# A nanobody against the β-strands of dihydroneopterin aldolase

A surface of β-strands poses a mixed chemical problem: aliphatic side chains favor burial, while the polar groups beside them need new partners once water is displaced. Here the surface belonged to 7,8-dihydroneopterin aldolase from Candidatus Peregrinibacteria, and the binder was a nanobody. All structures and binding outcomes were computer predictions, not measurements.

Target sequence: MSDLLTITDLELWTHIGVPKEERETEQRILVTVEMEIDAKAAAKSDDVKKSVNYSDVTNDLKELAKKERKTIERFAEDVAQMILKKYKTTAVTVTVKKFAIPGARHVTLTIIRTK

Starting nanobody: EVQLVESGGGVVQPGGSLRLSCAASGFKSSLTHLYWYRQAAGIERELIASIISVVVQNYVDSVKGRFTISRDNSENTMYLQMNSLRAEDTGLYYCARDGANATALGGKLLGATLYWGQGTLVTVSS

Predicted structure:
Amino acid sequence: MSDLLTITDLELWTHIGVPKEERETEQRILVTVEMEIDAKAAAKSDDVKKSVNYSDVTNDLKELAKKERKTIERFAEDVAQMILKKYKTTAVTVTVKKFAIPGARHVTLTIIRTK
Amino acid sequence: EVQLVESGGGVVQPGGSLRLSCAASGFKSSLTHLYWYRQAAGIERELIASIISVVVQNYVDSVKGRFTISRDNSENTMYLQMNSLRAEDTGLYYCARDGANATALGGKLLGATLYWGQGTLVTVSS
């Protein structure tokens, strides 16, 4: 059984949307990532280098948000692939909440990706 | 081998409670979208509750406030707590999960193959 490290509802501001007008200003999105990790080594040694450094993940997500994208599917996929490539995780779930639909609380997309 | 095994079904009076369990084995990863479906006689199998992520859980209106879906990753087990049961809740209850590389929009799985349990029968009658 693998352990999960989760960053929940990280607020990011990004230029995203299919219509060009929508992409002209930054939009607020909430991003949740769940990462499958081996927490035993980090807990035993009290050393973040033996696990996933969630501060580094957070900074990488903020950097990723600087690029303009049309779809939340593209955003979620880029997040998943970055995490799987850069960090010691075997699987990741990415959830993106977007608030751009009048009358809706939000649109939510969730993907699961494995190495 | 991949398996999902439901348990906890039985006969209960209206207003009663049951807790269904779904034990998963043989999967490479605990990350997955998790679902409870039910099938009443003469009706197609209906999605009633899902856990898509730690922040996305969904219920159909007919069970909101009465049913609670949850998971225990350390035991690779999903639960459905069913309270205030009604006669119309009678049916065969299935757990399901997707495989790797799944996508869900809101509470609905898009284009992935589900793995299914065999079902556990819930009967609500006086």
């Amino acid at each position: 059984m693998s352990d999960l490290l989760t960053i929940t509802d990280l607020e990011l501001w990004t230029h995203i949307g299919v219509p060009k007008e929508e992409r002209e200003t930054e939009q607020r999105i909430l991003v949740t990532v769940e990462m499958e990790i081996d927490a035993k080594a980090a807990a035993k040694s009290d050393d973040v280098k033996k696990s996933v450094n969630y501060s580094d993940v957070t900074n990488d997500l903020k950097e990723l948000a600087k690029k303009e994208r049309k779809t939340i599917e593209r955003f979620a996929e880029d997040v998943a692939q970055m995490i799987l490539k850069k960090y010691k995780t075997t699987a990741v779930t990415v959830t993106v909440k977007k608030f751009a639909i009048p009358g809706a609380r939000h649109v939510t997309l969730t993907i699961i990706r494995t190495k | 081998e991949v398996q999902l095994v439901e348990s906890g079904g039985g006969v209960v009076q209206p207003g009663g409670s049951l807790r269904l369990s779904c034990a998963a084995s043989g999967f490479k990863s605990s990350l997955t979208h998790l679902y409870w479906y039910r099938q009443a006689a003469g009706i197609e199998r209906e999605l009633i509750a899902s856990i898509i992520s730690v922040v996305v859980q969904n219920y159909v209106d007919s069970v909101k406030g009465r049913f609670t879906i949850s998971r225990d990753n350390s035991e690779n087990t999903m639960y459905l707590q069913m309270n205030s049961l009604r006669a119309e809740d009678t049916g065969l209850y299935y757990c399901a999960r997707d495989g790797a590389n799944a996508t869900a929009l809101g509470g609905k799985l898009l284009g992935a193959t589900l793995y299914w349990g065999q079902g556990t029968l819930v009967t609500v009658s006086s």

Each step altered the best design so far, the incumbent. Changes were always to the nanobody, and numbering ran sequentially along each chain.

## The CDR1 and CDR3 loops

Step 1 changed Asn101 to Asp and Gly106 to Ala in CDR3, and predicted binding was far weaker. Asn101 had hydrogen-bonded to the target backbone at Ile112 and Thr114, and Gly106 at Thr108. The variant could not be placed reliably, leaving the cause unclear.

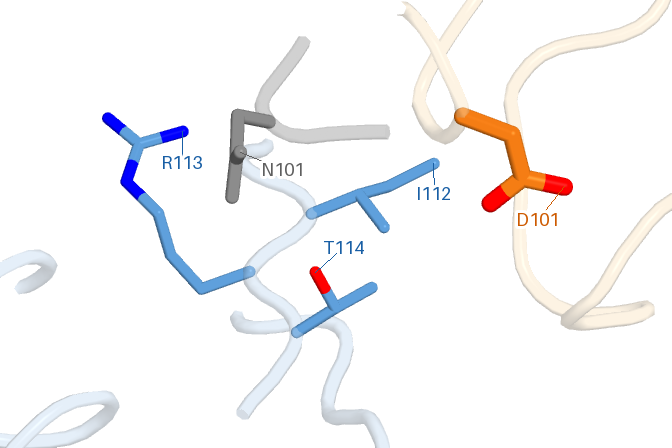
Asn101 to Asp, overlaid on the earlier pose near target Ile112, Arg113 and Thr114, with the old side chain gray, the new orange and target residues blue. The close-ups each come from a single predicted structure, whose polar contacts are dashed; a bond that most other predictions lack is treated as absent in the text.

Step 2, Ser29 to Arg and His33 to Phe in CDR1, made predicted binding far stronger and became the incumbent. Arg29 traded serine's hydrogen bond to target Glu36 for packing against Glu36, Ala91 and Thr114. Phe33 covered target Thr110 and Ile112 as histidine had, perhaps suiting their methyl groups better. Neither change was tested alone.

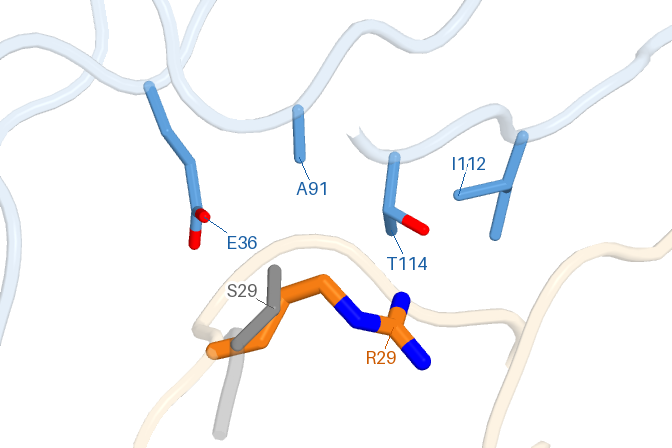
Ser29 to Arg beside target Glu36, Ala91, Ile112 and Thr114.

Step 3 combined Thr32 to Gly, Gln57 to Ile and Gly106 to Asn. Predicted binding strengthened, and all three were kept. Asn106 retained the backbone pairing with target Thr108 and added a side-chain bond to that backbone, a plausible contributor. Binder position 32 still only grazed target Ile112 and position 57 made no lasting contact, while framework Asn73 reached target Leu4.

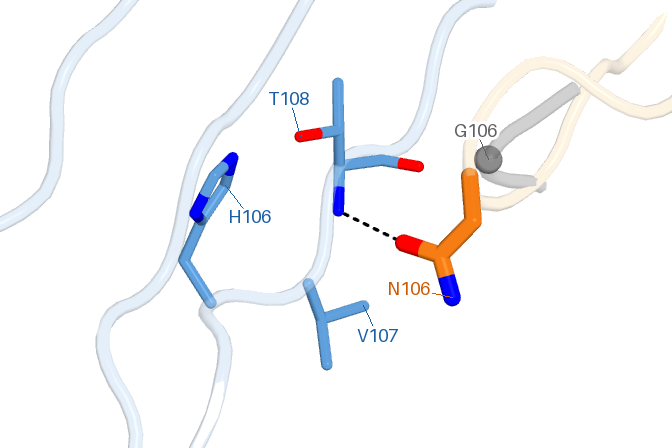
Gly106 to Asn beside target His106, Val107 and Thr108.

With Arg29 to Leu and Asn101 to Asp in step 4, predicted binding fell sharply. Leucine could not reproduce Arg29's hydrogen bond to target Thr114, and Asn101 had rested against target Arg113. Without a dependable pose, neither change could be blamed.

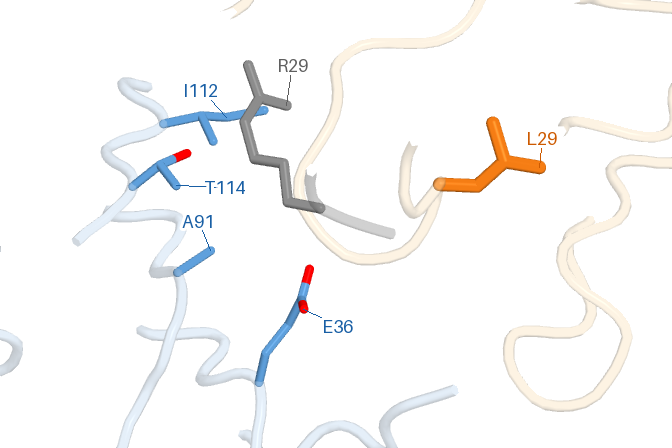
Arg29 to Leu, overlaid on the earlier pose near target Glu36, Ala91, Ile112 and Thr114.

## CDR1 and CDR2 across the strands

Step 5 tried Arg29 to Lys, Ser53 to Arg and Asn106 to Arg, giving far weaker predicted binding. The original residues had hydrogen-bonded to target Thr114, Thr95 and Thr108, respectively. Arginine may have been too bulky at CDR2 position 53, but no trustworthy structure emerged.

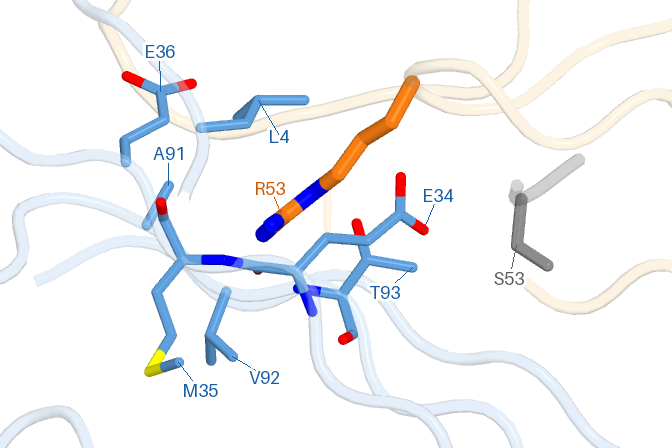
Ser53 to Arg, overlaid on the earlier pose near target Leu4, Glu34, Glu36 and Thr93.

In step 6, Leu31 to Asn and Ala104 to His weakened predicted binding. Leu31 had lain across target Leu4, Glu34, Glu36, Ala91, Val92 and Thr93. Asn31 hydrogen-bonded to Thr93 but left the aliphatic residues, probably a poor exchange. His104 preserved the backbone pairing with target Thr110.

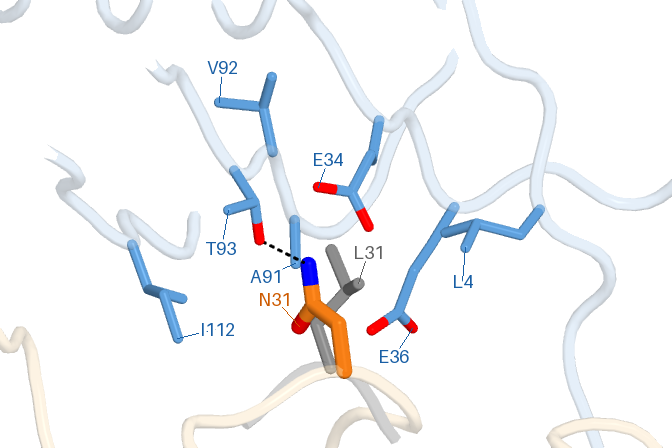
Leu31 to Asn among target Leu4, Glu36, Ala91, Val92 and Thr93.

Step 7 paired Phe33 to Thr with Val54 to Tyr. Predicted binding was much weaker, and the pose uncertain. Threonine removed the ring that had covered target Thr110 and Ile112, while tyrosine replaced a compact side chain against target Glu34. Either might have spoiled the fit.

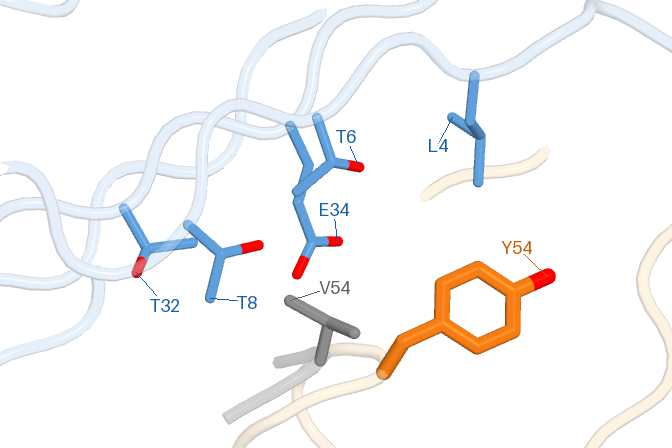
Val54 to Tyr near target Leu4, Thr6, Thr8, Thr32 and Glu34.

Step 8 brought Leu31 to His, Asp98 to Trp and Leu105 to Thr, and predicted binding dropped steeply. His31 gained a hydrogen bond to target Thr93 but lost Val92, again exchanging nonpolar contact for polar. In CDR3, Trp98 found no stable partner and Thr105 remained peripheral. A new salt bridge from binder Arg29 to target Glu36 evidently did not compensate.

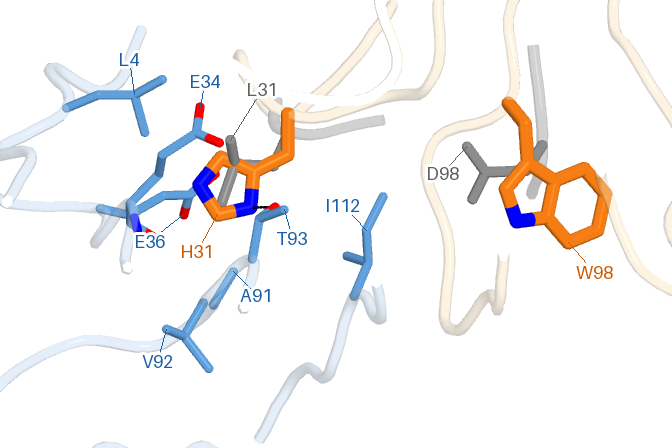
Leu31 to His and Asp98 to Trp, with target Leu4, Glu36, Val92, Thr93 and Ile112.

Leu31 to Trp, Ile52 to Val and Ser53 to Gly made up step 9, where predicted binding was weaker. Despite its size, Trp31 packed only against target Leu4 and Glu36. Val52 still met target Thr110, but Gly53 lacked the hydroxyl that had bonded to target Thr95. Both losses may have mattered.

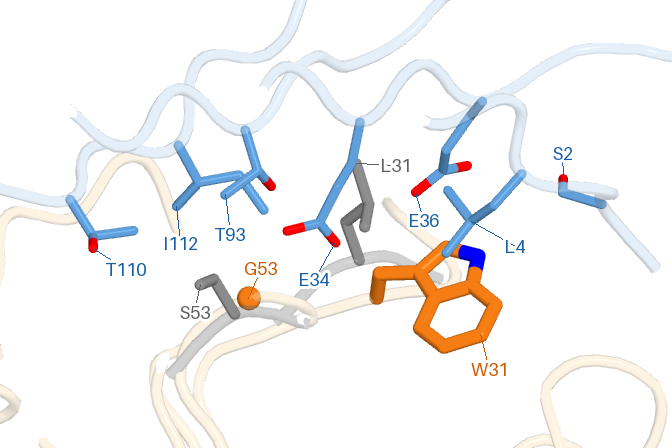
Leu31 to Trp and Ser53 to Gly, with target Leu4, Glu34, Glu36, Thr93 and Thr110.

Step 10 changed Val54 to Tyr, Asn101 to His and Ala102 to Val, leaving predicted binding far weaker. Val54 had made a backbone hydrogen bond to target Glu34, while Asn101 and Ala102 had lain along target Ile112 and Arg113. Larger residues might have crowded these contacts, though the variant's placement was unresolved.

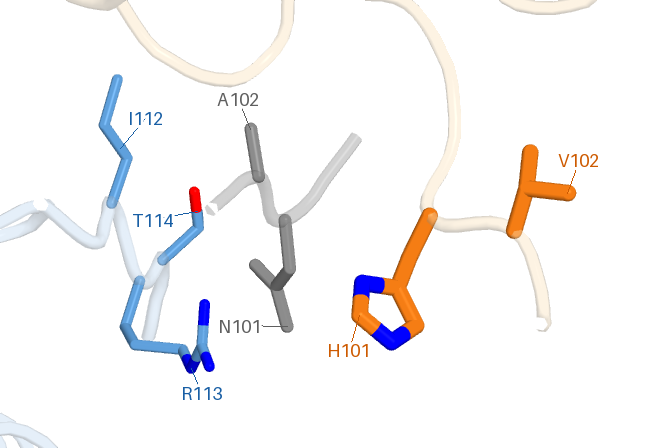
Asn101 to His and Ala102 to Val, overlaid on the earlier pose near target Ile112, Arg113 and Thr114.

In step 11, Leu31 to Phe, Val54 to Ile and Val55 to Ala greatly weakened predicted binding. Phe31 kept the aliphatic patch and Ile54 added target Thr6. Ala55 left target Thr95 while gaining a backbone bond to Lys97, and binder Ser30 lost its bond to target Glu36. These modest shifts did not explain so large a drop.

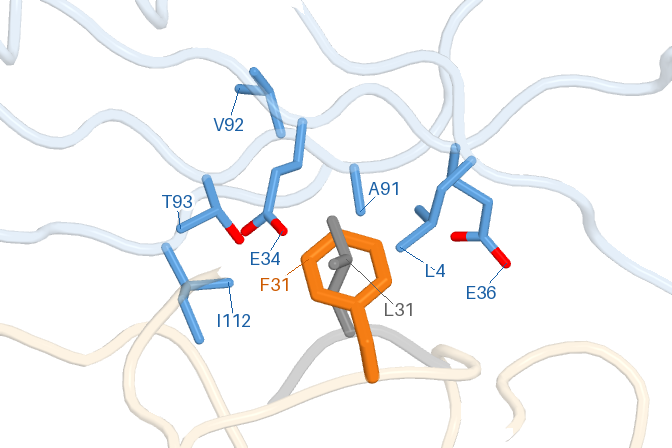
Leu31 to Phe among target Leu4, Glu36, Ala91, Val92 and Ile112.

Step 12 introduced Ser30 to Lys, Val54 to Tyr and Asn106 to Met; predicted binding was far weaker. Their backbone bonds survived, and Lys30 reached target Ser2 and Tyr54 target Thr8. Met106 replaced asparagine's side-chain bond to target Thr108 with packing, one possible cost.

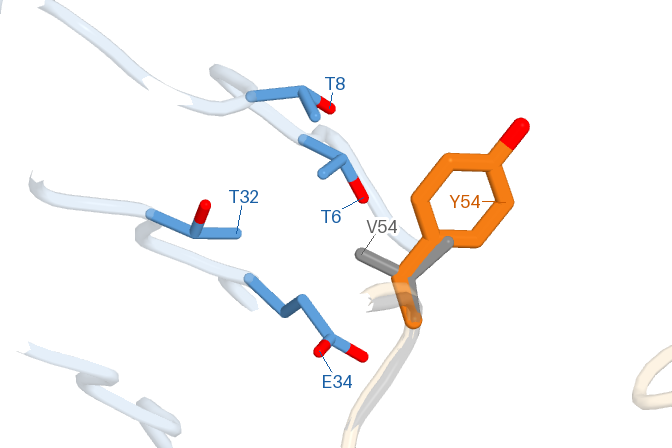
Val54 to Tyr beside target Thr6, Thr8, Thr32 and Glu34.

## CDR3 and the interface margins

Step 13 changed only Asp98 to Thr, and predicted binding was stronger, making this the incumbent. Both residues merely brushed target Ile112, so direct contact did not explain the gain. Removing a charge near that nonpolar residue may have helped. Elsewhere, binder Arg29 gained packing on target Glu36 and Thr90 and binder Ser30 a side-chain bond to Glu36, while binder Leu31 lost some contacts.

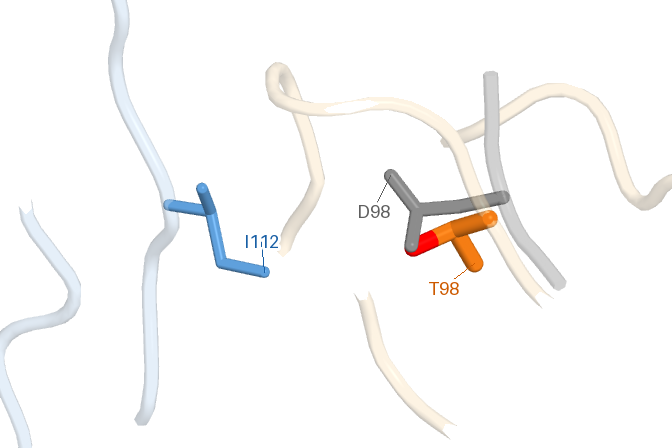
Asp98 to Thr near target Ile112.

After Ser53 to Lys and Thr103 to His in step 14, predicted binding was far weaker, with no reliable pose. Ser53 had bonded to target Thr95, and Thr103 had rested on target Ile111. As in step 5, a long cation at position 53 was suspect but not isolated.

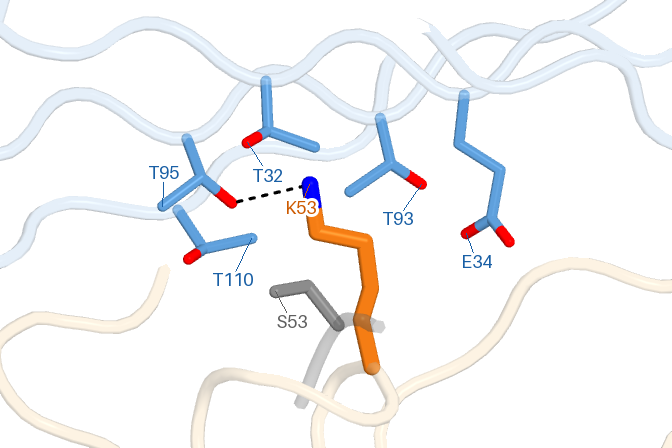
Ser53 to Lys near target Thr32, Glu34, Thr93, Thr95 and Thr110.

Step 15, Ser30 to Arg with Ala102 to Leu, weakened predicted binding severely. Arg30 reached target Met1 and Ser2 but surrendered serine's side-chain bond to Glu36. Leu102 kept its backbone bonds and added packing on target Ile112, yet neighboring Ala100 lost contact with target Thr114 and Asn101 its bond to target Arg113, suggesting a displaced loop.

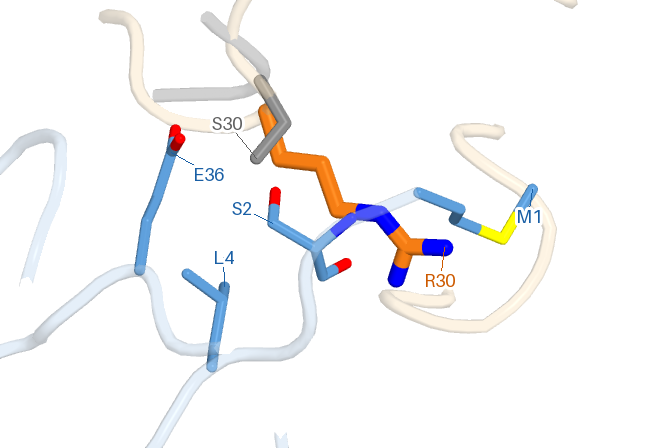
Ser30 to Arg beside target Met1, Ser2, Leu4 and Glu36.

Step 16 changed Asn106 to Asp. Predicted binding was about the same, and the incumbent stayed. The similarly shaped aspartate preserved the hydrogen bonding to target Thr108 and touched Val107, suggesting that negative charge was tolerated here.

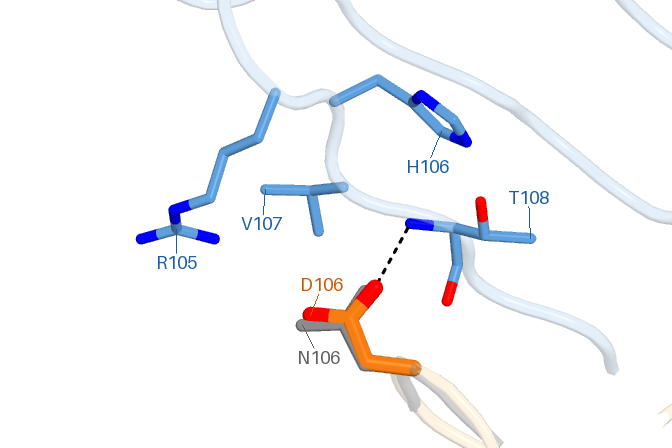
Asn106 to Asp beside target Arg105, His106, Val107 and Thr108.

Step 17 combined Arg29 to Ser, Val54 to Ile and Asn101 to Asp, leaving predicted binding essentially level, so none was kept. Ser29 hydrogen-bonded to target Glu36 in place of arginine's broader contacts, and Ile54 added target Thr6. Asp101 exchanged a bond to target Arg113 for packing there and bonding to Thr114, and framework Arg71 formed a salt bridge with target Glu34. Asp101 was therefore acceptable in this setting, despite steps 1 and 4.

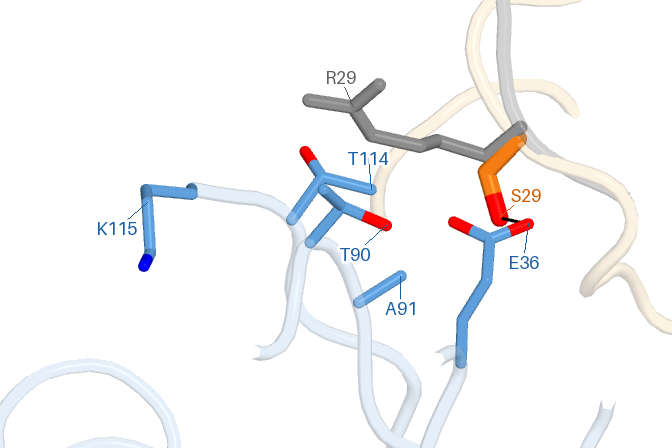
Arg29 to Ser beside target Glu36, Thr90, Ala91, Thr114 and Lys115.

## The whole interface

The step 13 design ranked best, with far stronger predicted binding than the start and a confidently modelled interface. It carried Ser29 to Arg, Thr32 to Gly, His33 to Phe, Gln57 to Ile, Asp98 to Thr and Gly106 to Asn.

Final nanobody: EVQLVESGGGVVQPGGSLRLSCAASGFKRSLGFLYWYRQAAGIERELIASIISVVVINYVDSVKGRFTISRDNSENTMYLQMNSLRAEDTGLYYCARTGANATALNGKLLGATLYWGQGTLVTVSS

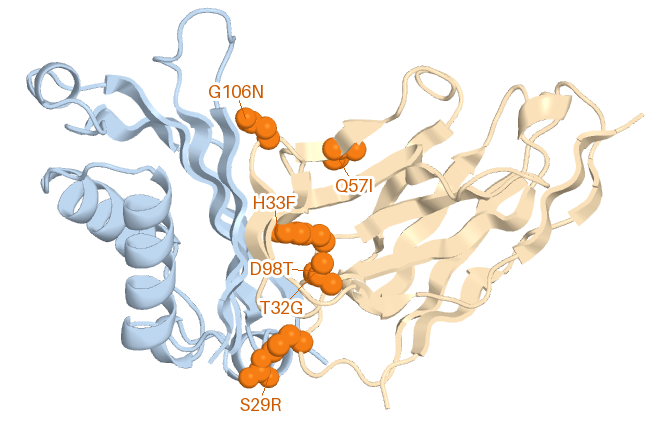
The final complex, with the target pale blue, the binder pale orange and side chains differing from the start as orange spheres.

The predictions favored a CDR3 whose backbone at positions 102, 104 and 106 paired with target Ile112, Thr110 and Thr108, with Asn or Asp at 106 and Thr over Asp at 98. In CDR1 they favored Leu31 on target Leu4, Ala91 and Val92, Phe33 over target Thr110 and Ile112, and a small hydroxyl at 30 for target Glu36. Arg29 contacted the target broadly but was replaceable in one combination. In CDR2, they favored Ser53 facing target Thr95, flanked by branched aliphatic residues.

Predicted binding weakened in every variant with a polar or aromatic residue at binder position 31, a long cation at 30 or 53, tyrosine at 54, or a larger residue at 102. These changes always came with others, so each was a reason for caution rather than an established cause.